Mutational analysis of a minibinder against a DUF2846 domain-containing protein

The target is a DUF2846 domain-containing protein from Pseudomonadota.

Target sequence: MESLEKSNDAKQFSPPSDGSAGLYIYRDSFVGKALKKDIWIDGKCIGESAADVFFYEEVEGGKEHKISTESEFSPNDLMLKVEAGKNYFIEQFIKLGVFVGGAGVELVEEKEGKAAVSKLDLAKKGTCSE

Starting binder sequence: SMSMVEILKIIIRILSALNDILRRAYRKSKSPREREFYRRLMERIEDIVISLRRILFAAMRREARQ

Structure prediction before any mutation:
């Protein structure tokens, strides 16, 4: 986990760096709490999620980005066009599956996303099970 | 006729789909009482799916031995 200070700073939801958009990707699921599921942005590994954490990543504004997560058969994708200077909130949720289960991602409204992330902890970025 | 493995996979897929529906209902709800109901139901469905997977695994092992 990142320090409490870094986590609290991220929860100020300050505008991202010039030319960038901020992506808050969080796990807010009541099922599959023991499961860790990979998150990628534009094919780059961000880390494995766990219950009650979020990631923060800045991406180039004014273009479309792909947010992906682990699924039972193939990665799930969210295509999101972002504007520089804005923060976006993406929920990762567990899908129950036949064998192990997978995950999905979806865009949530800013107000809802801020409320959700404020209850969570900032995770360190890491490696995926690629 | 359908095998036990095929039947179990179908049942688990149906329960998984129901869980997805309940998650969306949870997110849209503004009532704490409704949210708690959806959460509890999703947890029960997870418990059922876990149990069904154990049965599925045993059935798959039996079929692999034939």
């Amino acid at each position: 986990m990142e320090s409490l200070e870094k986590s609290n700073d991220a929860k100020q939801f300050s505008p991202p760096s010039d030319g960038s958009a901020g992506l808050y990707i969080y796990r807010d699921s009541f099922v599959g709490k023991a499961l860790k599921k990979d998150i990628w942005i534009d094919g780059k590994c961000i880390g494995e999620s766990a219950a009650d954490v979020f990631f923060y990543e800045e991406v180039e504004g004014g273009k479309e980005h792909k947010i992906s997560t682990e699924s039972e058969f193939s990665p799930n994708d969210l295509m999101l066009k972002v504007e520089a200077g804005k923060n976006y909130f993406i929920e990762q949720f567990i899908k129950l599956g036949v064998f192990v289960g997978g995950a999905g991602v979806e865009l949530v409204e800013e107000k809802e996303g801020k409320a959700a992330v404020s209850k969570l902890d900032l995770a360190k970025k890491g490696t995926c099970s690629e | 006729s359908m095998s036990m493995v095929e039947i179990l996979k179908i049942i688990i897929r149906i329960l998984s789909a129901l869980n997805d529906i309940l998650r969306r209902a949870y997110r849209k709800s503004k009532s704490p009482r409704e949210r708690e109901f959806y959460r509890r139901l999703m947890e029960r469905i997870e418990d059922i799916v876990i149990s069904l997977r154990r049965i599925l695994f045993a059935a798959m092992r039996r079929e692999a031995r034939q």

All structures and effects described here are model-based predictions, untested by experiment.

The first mutant carries R53→W in helix 2 of the starting binder, the initial incumbent. R53 hydrogen-bonds to the backbone of target loop residues G97, V98 and F99 and lies against V98, F99 and V100. Put simply, the mutation is predicted to make the binder stick far less tightly. No reliable bound structure emerges, probably because tryptophan cannot reproduce arginine's array of hydrogen-bond donors.

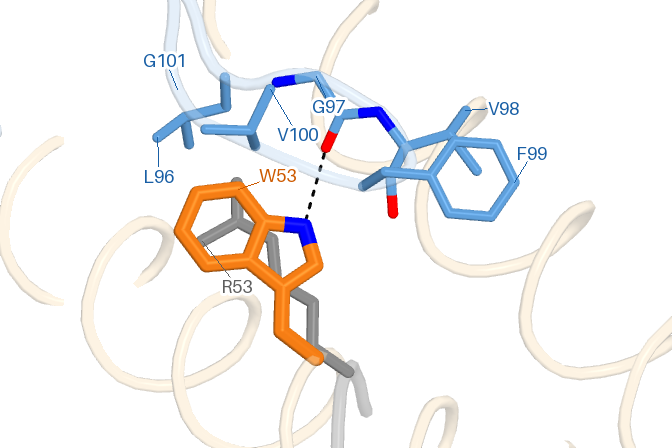
R53→W beside target residues L96 to G101, with the old side chain gray, the new one orange and the target's residues blue. These views use one predicted model apiece and draw its polar contacts as dashes; a bond that most other predictions lack is treated as absent in the text.

R23→G, in helix 1, removes a side chain that forms salt bridges with target E91 and E106 and rests on F93. The computed consequence is preserved binding, and the incumbent stays. Glycine makes no lasting contact, but binder R27 settles against target E91 and F93 while giving up E112, which may compensate.

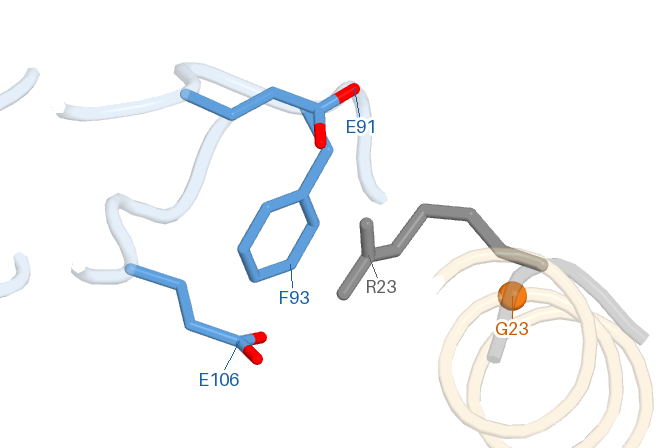
R23→G with target E91, F93 and E106.

D20→Q changes a helix 1 residue that only grazes target K95. With it included, the binder is expected to track the incumbent closely, and it is not adopted. Glutamine merely brushes target F93, I94 and K95. Salt bridges gained elsewhere may offset packing lost at target V98 and V100.

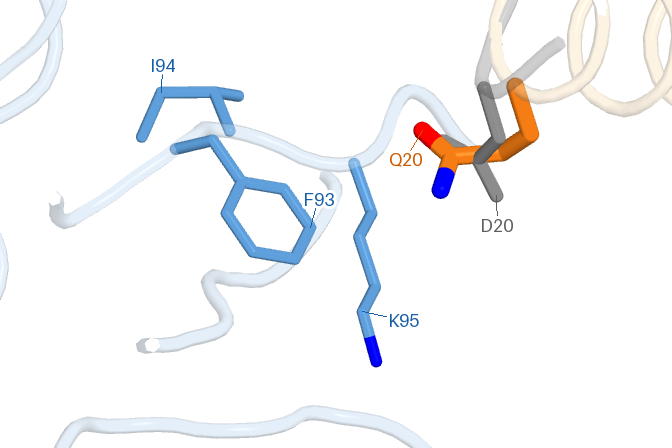
D20→Q with target F93, I94 and K95.

E46→S and L56→W are made together in helix 2. E46 lies against target V31 and L96 and hydrogen-bonds to the G32 backbone, whereas L56 skims target V98 and F99. Predicted affinity stands far below that of the incumbent. The mutant cannot be placed on the target with confidence, and the pairing leaves each mutation's share unresolved.

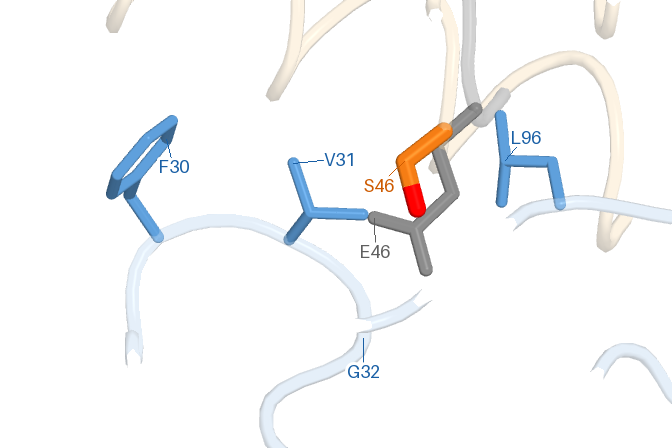
E46→S with target F30, V31, G32 and L96.

E46→A alone trims the same glutamate, the partner of target V31, G32 and L96. In its presence, modelled binding appears greatly diminished. Again no dependable complex forms, so replacing E46 can suffice for a large loss. The site probably needs both the length and the carboxylate of glutamate, which alanine and serine lack.

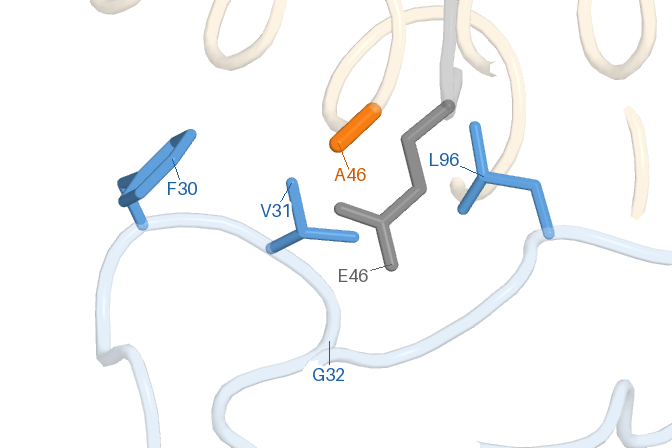
E46→A with target F30, V31, G32 and L96.

V49→M lengthens a helix 2 side chain that sits against target L96. Predicted binding deteriorates sharply. There is no trustworthy bound arrangement to inspect, but since both residues are hydrophobic, crowding by the longer methionine is a plausible cause.

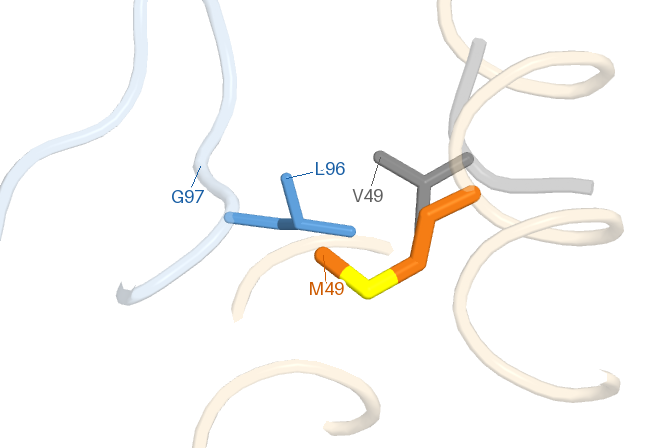
V49→M with target L96 and G97.

R13→A shortens a helix 1 residue that leans on target V98. Put simply, the binder is predicted to stick more tightly, and this mutant becomes the incumbent. Alanine scarcely reaches V98, binder S16 now meets target G97, and binder R53 stops packing against V98. Removing a bulky, charged group may let this nonpolar loop settle more comfortably against helix 1.

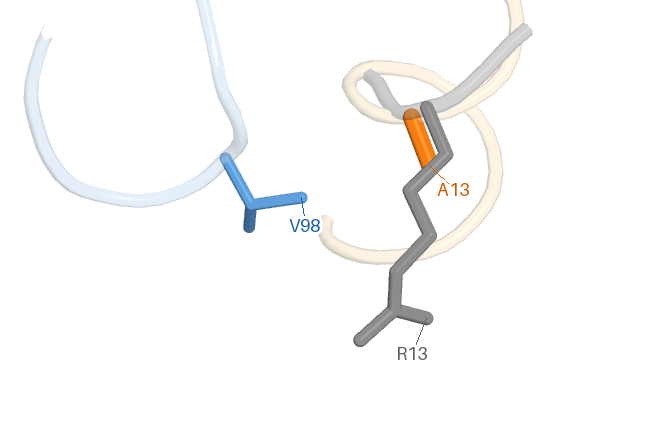
R13→A with target V98.

The next mutant combines R27→H in helix 1 with R39→I in helix 2. R27 forms salt bridges with target E91, E106 and E112, and R39 contacts target F30. The predicted consequence is preserved binding, so neither is kept. Histidine hydrogen-bonds to E91 and E112, while isoleucine maintains the F30 contact. Each may be an adequate substitute, although opposing effects could also cancel.

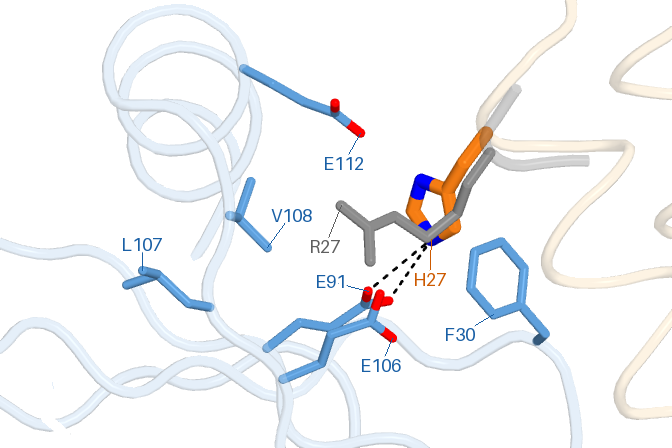
R27→H with target residues including E91, E106 and E112.

D20→S replaces an aspartate that, in the present incumbent, forms a salt bridge with target K95. As long as it is included, the binder is expected to underperform the incumbent. Serine holds no stable contact, and binder R27 and R53 lose their bonds to target E106 and L96, respectively. The contrast with glutamine may reflect serine's shorter reach, or the earlier design having no such bridge to lose.

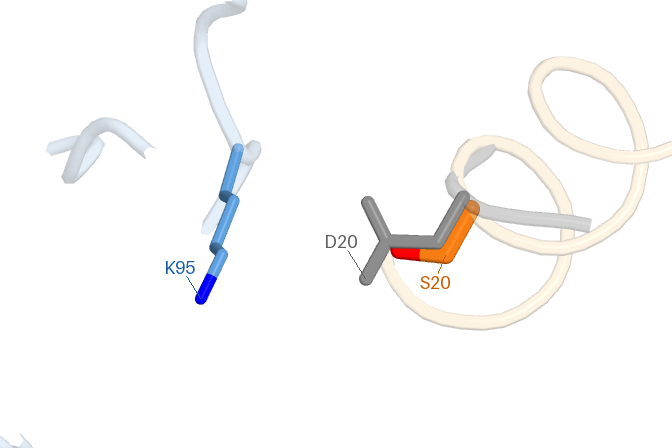
D20→S with target K95.

R53→W recurs, now alongside binder A13. Here the arginine hydrogen-bonds to the backbone of target L96, G97 and V98 and rests against F99 and V100. Computed affinity stands far below that of the incumbent. The bound position again becomes uncertain, supporting the inference that aromatic bulk cannot replace these hydrogen bonds.

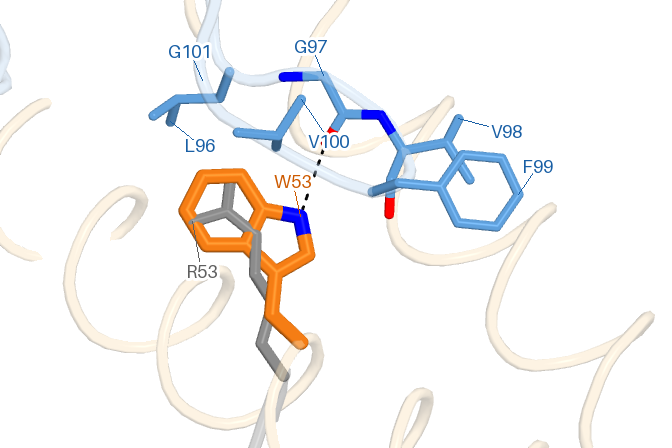
R53→W with target residues L96 to G101.

E43→N and F57→V both fall in helix 2, where E43 lightly touches target F30 and V31 and F57 presses on target F99. In their presence, predicted binding appears diminished. Asparagine remains peripheral and valine loses hold of F99; the bridge from binder D20 to target K95 also disappears, despite some new packing elsewhere. The missing aromatic contact is a likely contributor, though neither mutation is isolated.

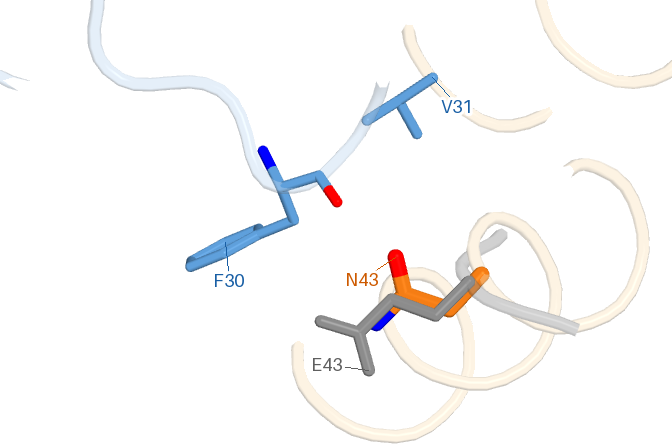
E43→N with target F30 and V31.

R27→K keeps the positive charge of the residue that pairs with target E91, E106 and E112. Modelled binding improves, and the mutant becomes the incumbent. Lysine bridges to E91 and E112 only, so the contacts do not explain the gain, although they suggest that the third bridge is dispensable.

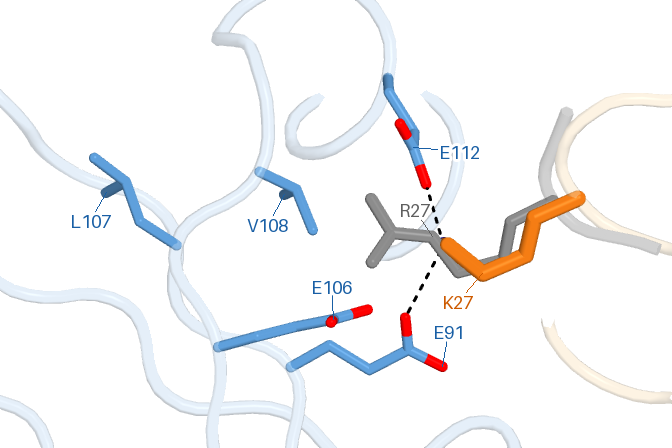
R27→K with target residues including E91, E106 and E112.

A13→E in helix 1 is paired with L56→Y in helix 2. A13 hardly touches target V98, and L56 now lies against target F99. Put simply, the pair is predicted to make the binder stick much less tightly. Glutamate makes little contact, tyrosine shifts to V98, and binder K9 loses both V98 and F99. A negative charge beside the nonpolar loop, an oversized ring, or both could be responsible.

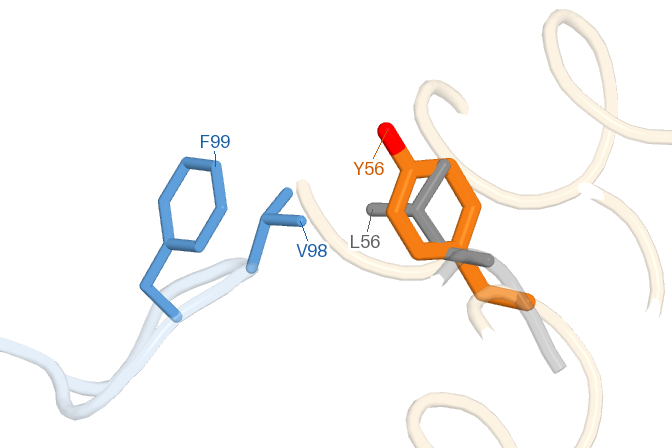
L56→Y with target V98 and F99.

I12→L and R39→K alter a helix 1 contact with target V98 and a helix 2 contact with target F30. The computed consequence is strengthened binding, and both enter the incumbent. Each residue keeps its partner, while binder V49 regains target L96 and binder R53 adds a hydrogen bond to the target F99 backbone. A subtly better fit seems likely, but neither mutation can be credited alone.

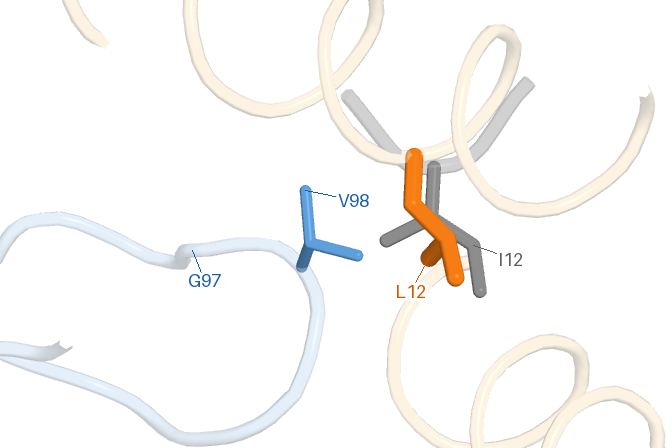
I12→L with target G97 and V98.

N19→H introduces a ring at a helix 1 position that abuts target L96. With it included, the binder is expected to underperform the incumbent. Histidine retains L96 and also reaches target V31, so the contacts leave the loss unexplained; the ring may fit this space less well than a compact amide.

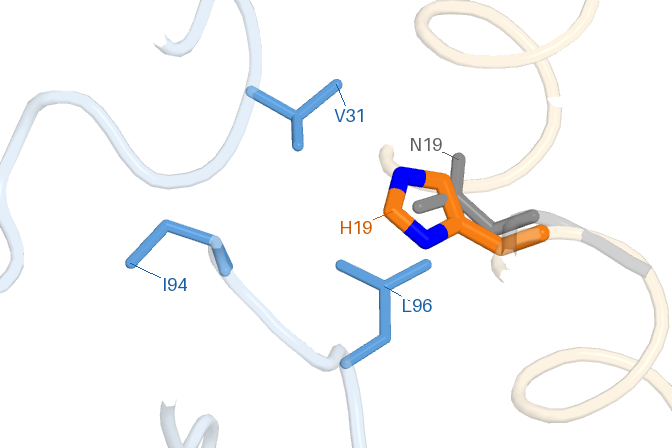
N19→H with target V31, I94 and L96.

R23→H replaces the helix 1 arginine that bridges target E91 and E106 and covers F93. Predicted affinity stands far below that of the incumbent. Histidine keeps F93 but neither salt bridge. Because glycine is tolerated here in the starting binder, lost charge cannot be the whole explanation. Binder K27 may compensate less well than R27, or the ring itself may be unfavorable.

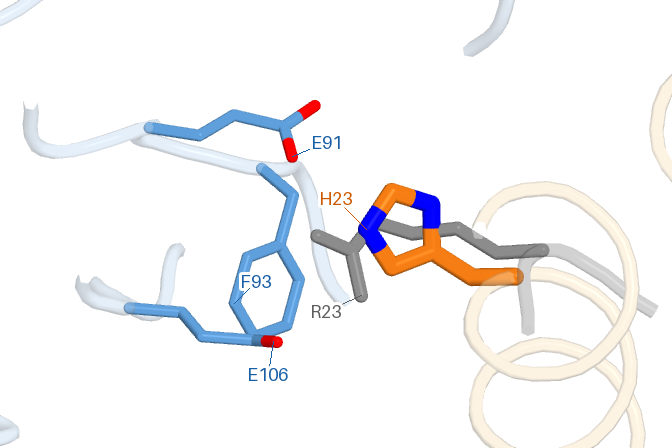
R23→H with target E91, F93 and E106.

E43→I puts a hydrophobic side chain at the helix 2 position that skirts target F30 and V31. In its presence, modelled binding appears unaffected, and the incumbent is retained. Isoleucine touches the same residues just as faintly, suggesting that this position contributes little.

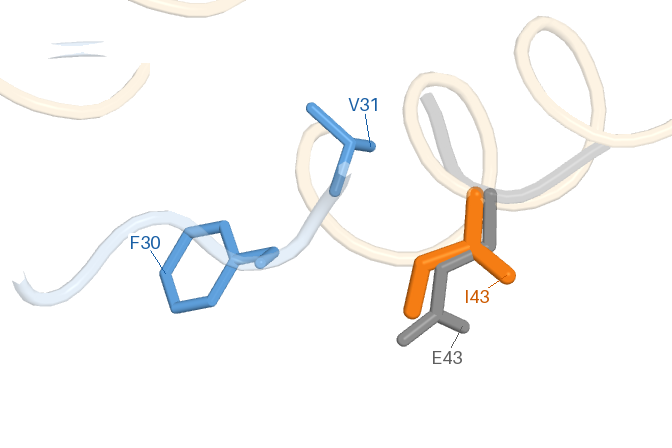
E43→I with target F30 and V31.

The best design overall carries I12→L, R13→A, R27→K and R39→K. It is predicted to bind far better than the starting binder, with a confidently modelled interface.

Final binder sequence: SMSMVEILKIILAILSALNDILRRAYKKSKSPREREFYKRLMERIEDIVISLRRILFAAMRREARQ

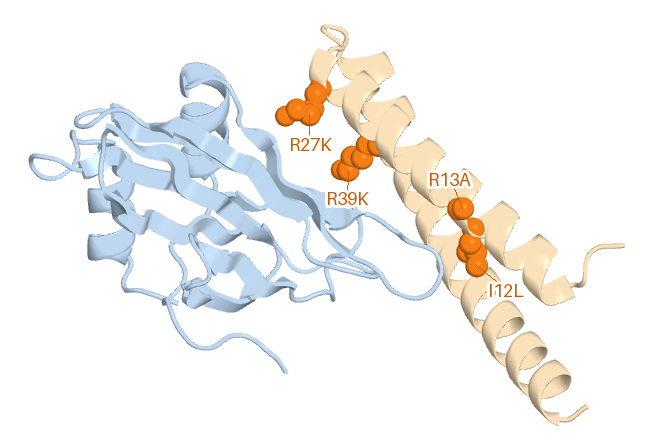
The final complex, with the target pale blue, the binder pale orange and side chains that differ from the start shown as orange spheres.

The predictions favor a binder that holds the target's L96 to V100 loop through both its backbone and its side chains. Binder R53 supplies hydrogen bonds, compact N19 and V49 meet target L96, and binder K9, L12, L56, F57 and M60 surround target V98 and F99, with alanine preferred to arginine at binder position 13. At the target's F30 to G32 loop, they favor binder E46 for its backbone hydrogen bond, with Y26, K39 and M42 providing packing. Complementary charges complete the interface: binder D20 faces target K95, and binder R23, R24 and K27 face the acidic patch of target E91, E106 and E112.

The predictions disfavor tryptophan at binder position 53, a shortened side chain at 46, methionine at 49, histidine at 19 or 23, and serine at 20. The pairs A13→E with L56→Y and E43→N with F57→V are also best avoided. The computed gains come from trimming one side chain and making conservative exchanges while E46 and R53 stay in place.